A binder for this site faces a mixed chemical problem. The target, a Cdc37 Hsp90 binding domain-containing protein from Rotaria socialis, presents helices on which aromatic and aliphatic side chains lie among charged ones. Covering the nonpolar patches releases water, but any polar group buried along the way needs a new partner.

Target sequence: MVGMIVLRVVQQNQLNLEKYGKCLDFDKSQQILEENIVLVCQEAYDYLVRWSINIAMDDDFVGMARVSNQALVIEFILKLIKNKKDGTIECTKAFFRRILTDGRYREDFRSEHHMLEQHINKRAQQQNGTVEAEDEKD

Starting 72-residue minibinder: SRRLRRLIRRLRSAVRFYEGLLASAAEVAAENGGLSEEDRRDVAELSEDFRNRIRRLTRRIREAERRLAARQ

Here is the predicted structure of the unmutated complex.
């Protein structure tokens, strides 16, 4: 269960957050975030990761990769905000420009995405007691 | 038996998650009343996807339950 604060942000922006999460196009992804800048926040990241975990529980690893990619975009923008004194819109634009023009930055993003996917898959297997011993007996 | 019970719990948790998403989508559609044509289409597509996932998960739960009953 997501926390009360996370639930309220999701409820107020749910349609746009879910459209963003399923988006495959970087240009459209940037547009959605710039038009709905409230989505650039930890709560939106947490929601998308939770959604990714549930997609993985349904063995849909392509869908999980799509939604987790969009979650990671938000995390990278949040890191830019933390490290700069620019506003959220400026950092959003900076992320999308840099991912297009800086190969090392793209490699870092892909590496972090791979690690996030591994975490999501582990969480999907641990849901409701995956750490219990495997036992062929009752 | 333990693996099957754990699988069933995992799949039921996913169903409850998608049921929550469907309930939220219904609230969005009802509260706004005047959703744009694009937004109305987007809500419908999301809802259909969530319903399809619930149907698939439910079938998997029923199969796992049958297997569990056969082993006990």

All structures and binding outcomes here are computational predictions, and none has been measured. Each variant is compared with the working design, the best one so far. Substitutions are always in the binder, which meets the target through two helices.

## Variant 1: position 10

Q: What happens when Arg10, in helix 1, changes to Pro?

A: Predicted affinity decreases sharply. Arg10 lies against target Met57 and hydrogen-bonds to target Gln125, whereas the variant has no reliable docked structure. Proline lacks both arginine's reach and a backbone NH, so it may disturb the helix as well as the contacts.

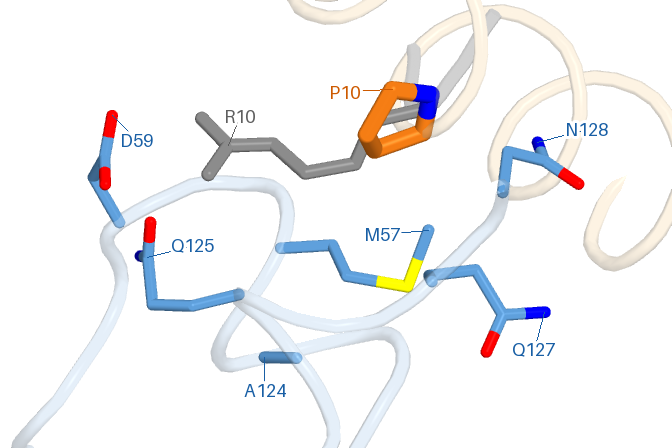
Arg10 to Pro, overlaid on the earlier pose near target Met57 and Gln125, with the old side chain gray, the new one orange and target residues blue. Here and below, any dashes link polar atoms that lie close in one sampled model; the description keeps to bonds found in a majority of the models.

## Variant 2: position 10

Q: How does Arg10 to Gln fare?

A: It comes out far behind in the prediction, again without a dependable binding mode. Glutamine suits helices and can hydrogen-bond, so helix disruption is unlikely to explain both results. Arginine's length or charge probably matters.

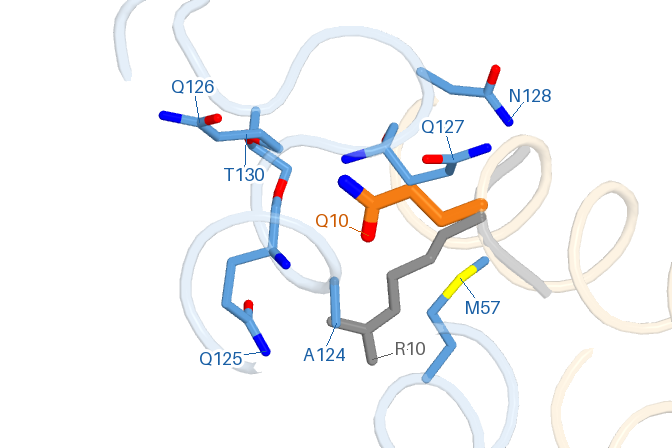
Arg10 to Gln, overlaid on the earlier pose near target Met57 and Gln125.

## Variant 3: position 42

Q: In helix 2, what does Asp42 to Tyr do?

A: It is predicted to destabilize the complex severely. Asp42 rests against target Lys19 and forms a salt bridge with it. The variant cannot be placed with confidence, and either the missing charge or the bulky ring could be responsible.

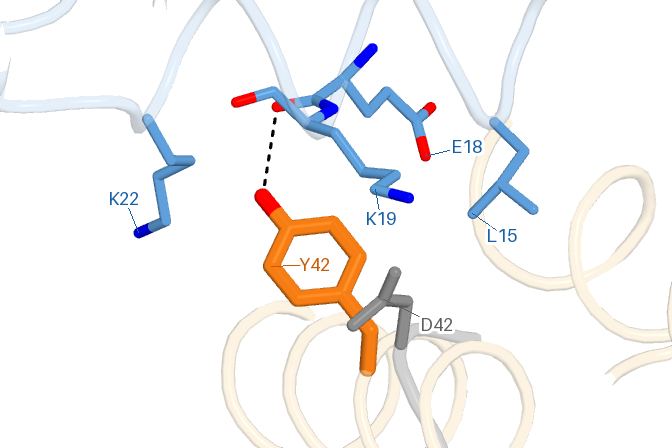
Asp42 to Tyr near target Leu15, Glu18, Lys19 and Lys22.

## Variant 4: positions 50 and 60

Q: What follows from Phe50 to Glu with Arg60 to His, both in helix 2?

A: The predicted effect is strongly negative. Phe50 covers target Glu18 and Trp51, while Arg60 forms salt bridges to target Asp58 and Asp59. No trustworthy pose emerges. Glu50 might repel target Glu18, and mostly neutral histidine pairs poorly with acids, but the effects cannot be separated.

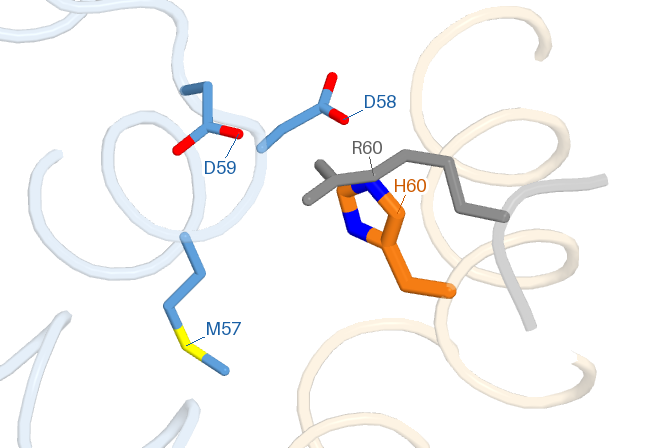
Arg60 to His near target Met57, Asp58 and Asp59.

## Variant 5: position 49

Q: What is the effect of Asp49 to Asn in helix 2?

A: Predicted affinity decreases steeply. Asp49 forms a salt bridge with target Lys22, and with asparagine the docking becomes uncertain. Since the two side chains are nearly the same shape, the negative charge is the likely requirement here.

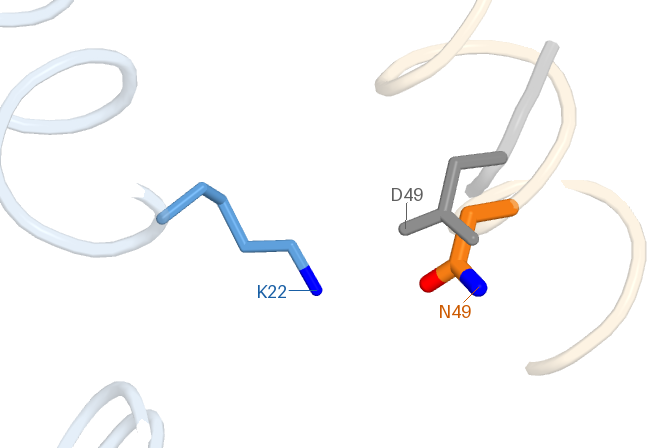
Asp49 to Asn beside target Lys22.

## Variant 6: position 17

Q: How does the prediction respond to Phe17 to Leu in helix 1?

A: The variant falls far behind. Phe17 lies across target Arg50, Trp51 and Asn54, and the leucine version has no well-defined placement. Hydrophobicity alone seems insufficient, perhaps because a branched chain fits this surface less well than a flat ring.

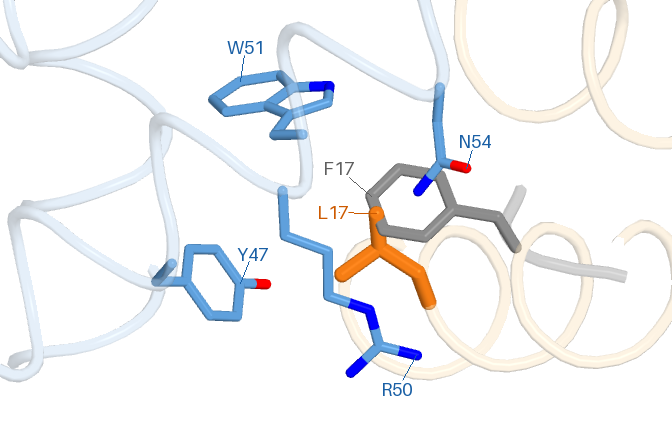
Phe17 to Leu among target Tyr47, Arg50, Trp51 and Asn54.

## Variant 7: positions 14 and 46

Q: What if Ala14 to Met in helix 1 accompanies Leu46 to Trp in helix 2?

A: The pair is predicted to destabilize the complex greatly. Ala14 touches target Met57 and Leu46 touches target Glu18, but the variant gives no credible pose. Both replacements are larger, so crowding is plausible at either position.

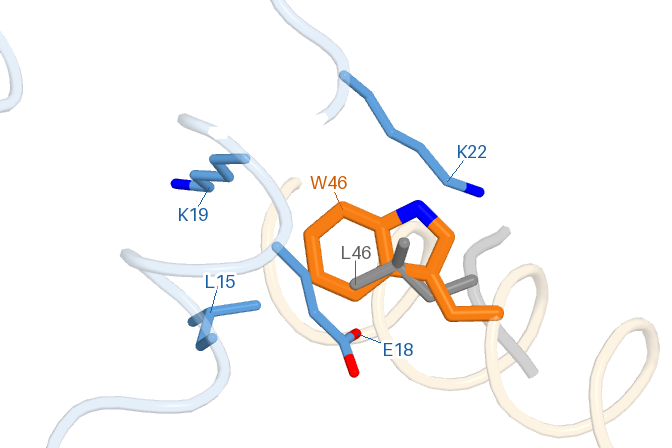
Leu46 to Trp near target Leu15, Glu18, Lys19 and Lys22.

## Variant 8: position 21

Q: What does Leu21 to Ala do in helix 1?

A: Predicted affinity increases. Leu21 contacts target Tyr47, whereas Ala21 makes a backbone hydrogen bond with target Gln14, and binder Phe17 now reaches that tyrosine. The smaller side chain may let the helix settle more favorably. This becomes the working design.

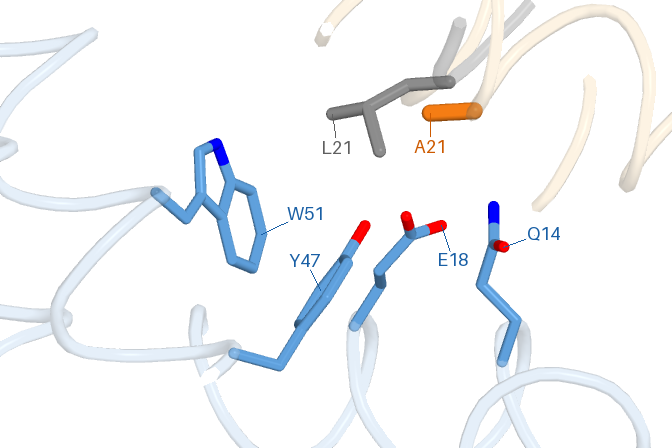
Leu21 to Ala near target Gln14, Tyr47 and Trp51.

## Variant 9: position 14

Q: What comes of Ala14 to Asn?

A: The predicted effect is large and negative. Ala14 now sits against target Asn54. Asparagine keeps that contact, adds a hydrogen bond to it and touches target Met57. These gains do not explain the loss, though asparagine's weak helix preference or its extra bulk might.

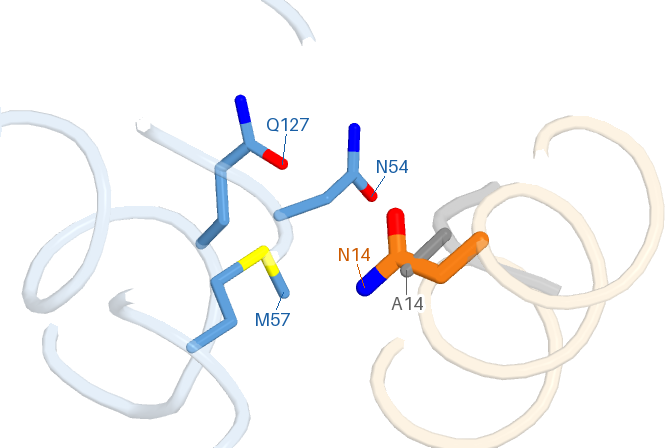
Ala14 to Asn near target Asn54 and Met57.

## Variant 10: position 25

Q: How does Ala25 to Leu, in helix 1, compare?

A: It is predicted to stabilize the complex. Ala25 only grazes target Gln14, while leucine extends to target Leu15, and binder Ser24 gains packing against target Gln14. Pairing the leucines probably shields nonpolar surface from water. The working design now carries Ala21 and Leu25.

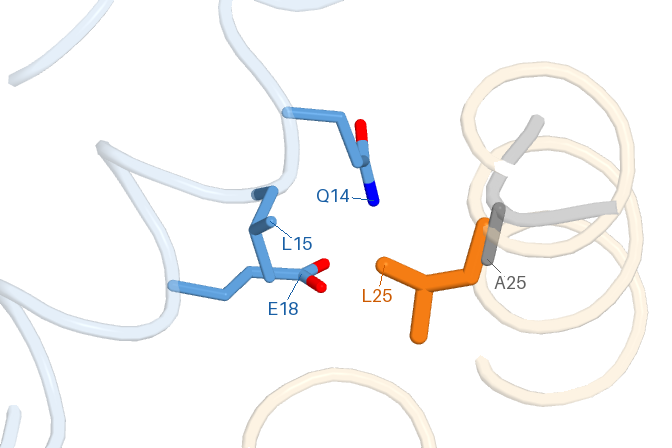
Ala25 to Leu near target Gln14, Leu15 and Glu18.

## Variant 11: position 17

Q: What is the outcome of Phe17 to Tyr?

A: Predicted affinity decreases. The ring keeps target Trp51 and Asn54 but trades target Tyr47 for Arg50. Binder Ala14 and Tyr18 lose their packing on target Asn54, although binder Arg10 and Arg60 gain salt bridges. The hydroxyl may nudge the ring from its preferred seat.

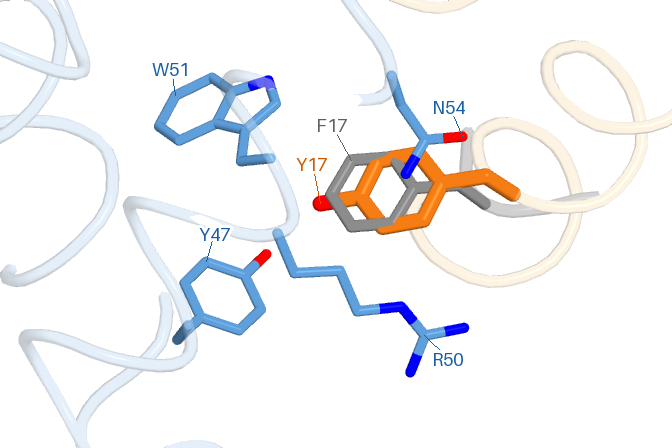
Phe17 to Tyr among target Tyr47, Arg50, Trp51 and Asn54.

## Variant 12: positions 3 and 56

Q: How do Arg3 to Met in helix 1 and Arg56 to Leu in helix 2 fare together?

A: They come out behind in the prediction. Position 3 merely brushes a target loop with either residue. Arg56 packs against target Asp58 and forms a salt bridge with it, while leucine holds no lasting contact. That loss is the likelier cause, though it is not isolated.

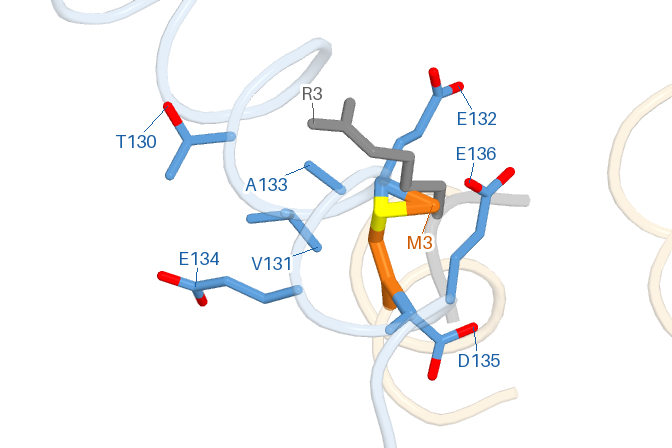
Arg3 to Met beside the target loop from Thr130 to Glu136.

## Variant 13: position 53

Q: What does Arg53 to Ile do in helix 2?

A: The predicted effect is negative. Arg53 touches target Ile55 and forms salt bridges to target Asp58 and Asp60, despite lying near the positive target Lys22. Isoleucine only skims target Asp58. Elsewhere, binder Leu25 gains target Gln14 and binder Ala14 loses target Asn54. The lost bridges may cost something when little replaces them.

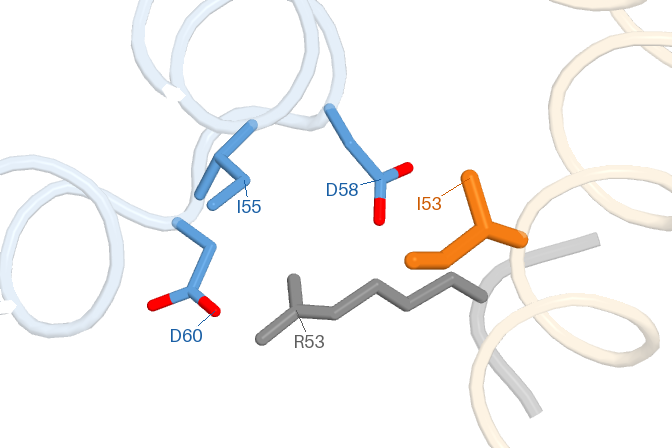
Arg53 to Ile near target Ile55, Asp58 and Asp60.

## Variant 14: position 9

Q: What results from Arg9 to Ala in helix 1?

A: Predicted affinity is essentially unchanged. Arg9 touches target Asn128 in the starting design, but by now neither arginine nor alanine has a persistent partner, so there is probably little to lose. The working design keeps Arg9.

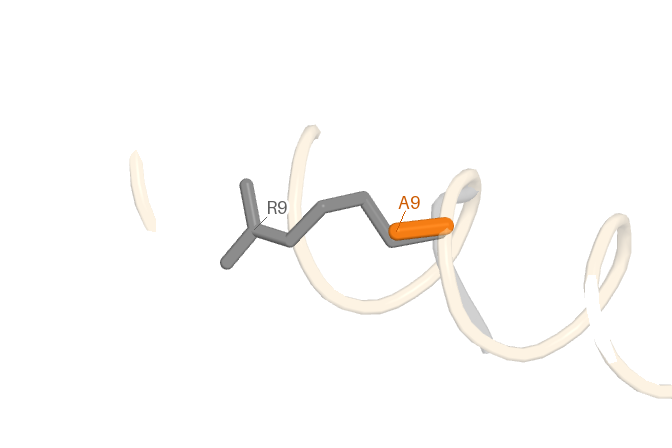
Arg9 to Ala, with the old binder overlaid on the new pose and no target residue close enough to draw.

## Variant 15: positions 50 and 53

Q: What happens with Phe50 to His plus Arg53 to Ser?

A: The pair comes out ahead in the prediction. His50 preserves phenylalanine's packing on target Glu18 and Trp51 and adds a hydrogen bond to that glutamate. Ser53 gives up arginine's salt bridges but also removes a positive charge near target Lys22.

The binder shifts: its Leu25 gains target Gln14, its Ala14 and Phe17 leave target Asn54, and its Tyr18 loses a hydrogen bond to the backbone of target Ile55. A ring that donates a hydrogen bond plausibly suits this spot, but neither substitution is tested alone. Both enter the working design.

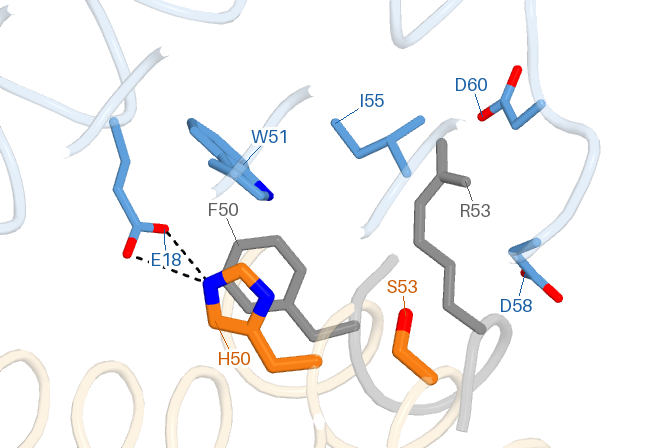
Phe50 to His and Arg53 to Ser near target Glu18, Trp51, Asp58 and Asp60.

## Variant 16: position 25

Q: How does Leu25 to Arg fare?

A: It is predicted to destabilize the complex. Arginine exchanges packing on target Gln14 and Leu15 for a salt bridge to target Glu18. Binder Val28 picks up target Gln12, but binder Ser24 loses target Gln14. Nonpolar coverage appears more valuable here than an ion pair.

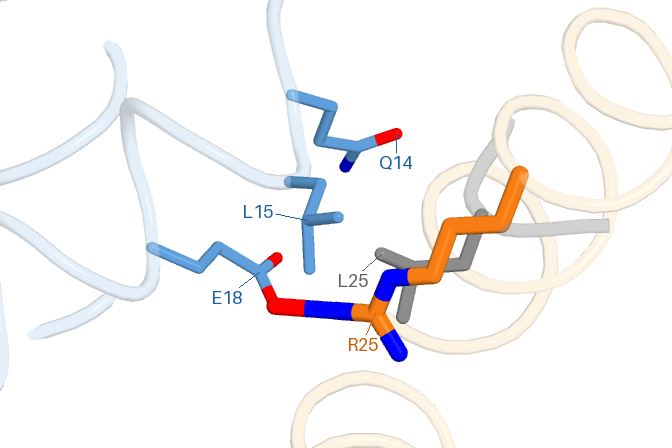
Leu25 to Arg near target Gln14, Leu15 and Glu18.

## Variant 17: positions 17 and 25

Q: What about Phe17 to Arg combined with Leu25 to Ala?

A: Predicted affinity decreases drastically. Phe17 contacts target Tyr47, Arg50 and Trp51, and Leu25 contacts target Gln14 and Leu15, but the variant has no convincing docked structure. It reverses an earlier gain and may set a positive charge against target Arg50. Either could contribute.

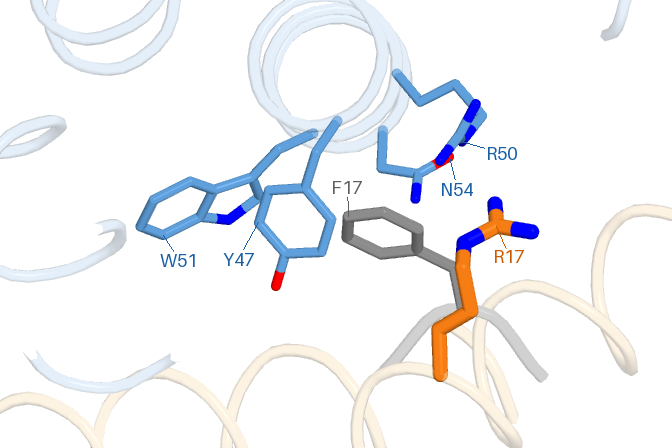
Phe17 to Arg among target Tyr47, Arg50, Trp51 and Asn54.

## Variant 18: positions 3 and 17

Q: What do Arg3 to Glu and Phe17 to Gln do together?

A: The predicted effect is negative. Arg3 just reaches target Glu132, where Glu3 brings like charges close. Gln17 retains target Tyr47 and Arg50 and hydrogen-bonds to target Asn54, but loses target Trp51. Binder Leu46 also leaves target Lys22. Repulsion and lost aromatic packing are both plausible causes.

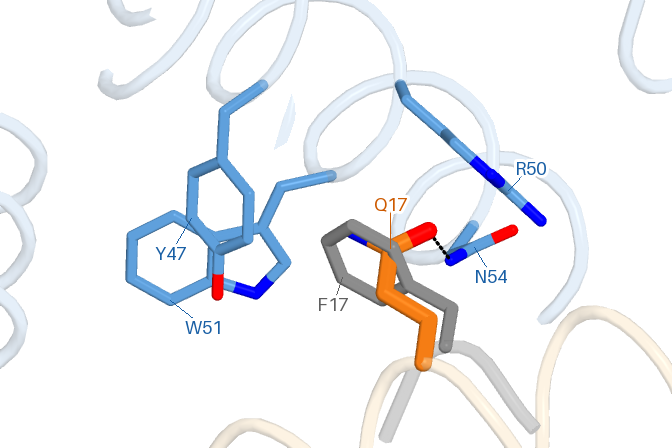
Phe17 to Gln among target Tyr47, Arg50, Trp51 and Asn54.

## Variant 19: positions 24 and 46

Q: What follows from Ser24 to Ala in helix 1 with Leu46 to Tyr in helix 2?

A: The prediction is about level. Ala24 meets target Gln14 as serine does. Tyr46 keeps leucine's contacts with target Glu18 and Lys22 and adds target Leu15 and Lys19, while binder Leu25 gains target Glu18. The wider contact brings no evident benefit, and neither substitution is kept.

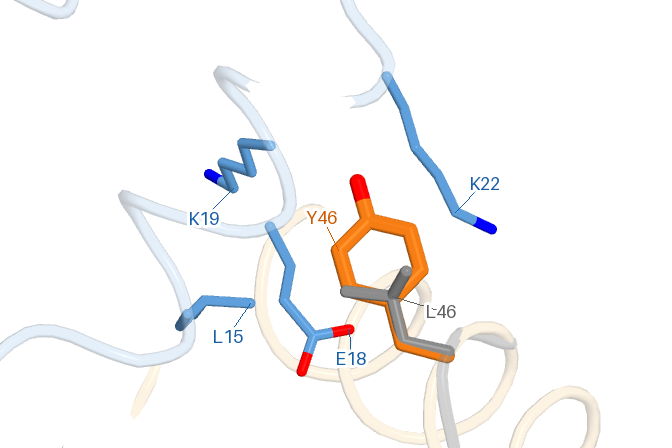
Leu46 to Tyr near target Leu15, Glu18, Lys19 and Lys22.

## What the predictions favor

The best design is variant 15, which carries Leu21 to Ala, Ala25 to Leu, Phe50 to His and Arg53 to Ser. It comes out far ahead of the start in the prediction, with a confidently modelled interface.

Final sequence: SRRLRRLIRRLRSAVRFYEGALASLAEVAAENGGLSEEDRRDVAELSEDHRNSIRRLTRRIREAERRLAARQ

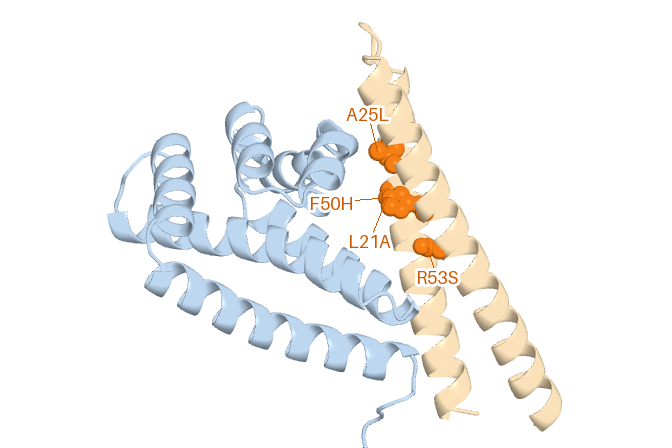
The final complex, with the target pale blue, the binder pale orange and side chains that differ from the start as orange spheres.

On binder helix 1, the predictions favor phenylalanine at 17 against target Tyr47, Arg50 and Trp51, small residues at 14 and 21, and leucine at 25 against target Gln14 and Leu15. Arginine is preferred at 10, where it finally contacts target Gln126 and Gln127.

On helix 2, they favor aspartate at 42 for target Lys19, and at 49, which starts out paired with target Lys22. Histidine at 50, together with serine at 53, suits the surface at target Glu18 and Trp51. Arginine at 56 seems worth keeping for target Asp58, though the evidence comes from a paired substitution.

The changes to avoid are replacing Phe17 or Arg10, neutralizing those aspartates, and trading the leucine at 25 for a charge. Added contacts do not guarantee higher predicted affinity: this target appears to favor well-fitted nonpolar packing supported by selected polar partners.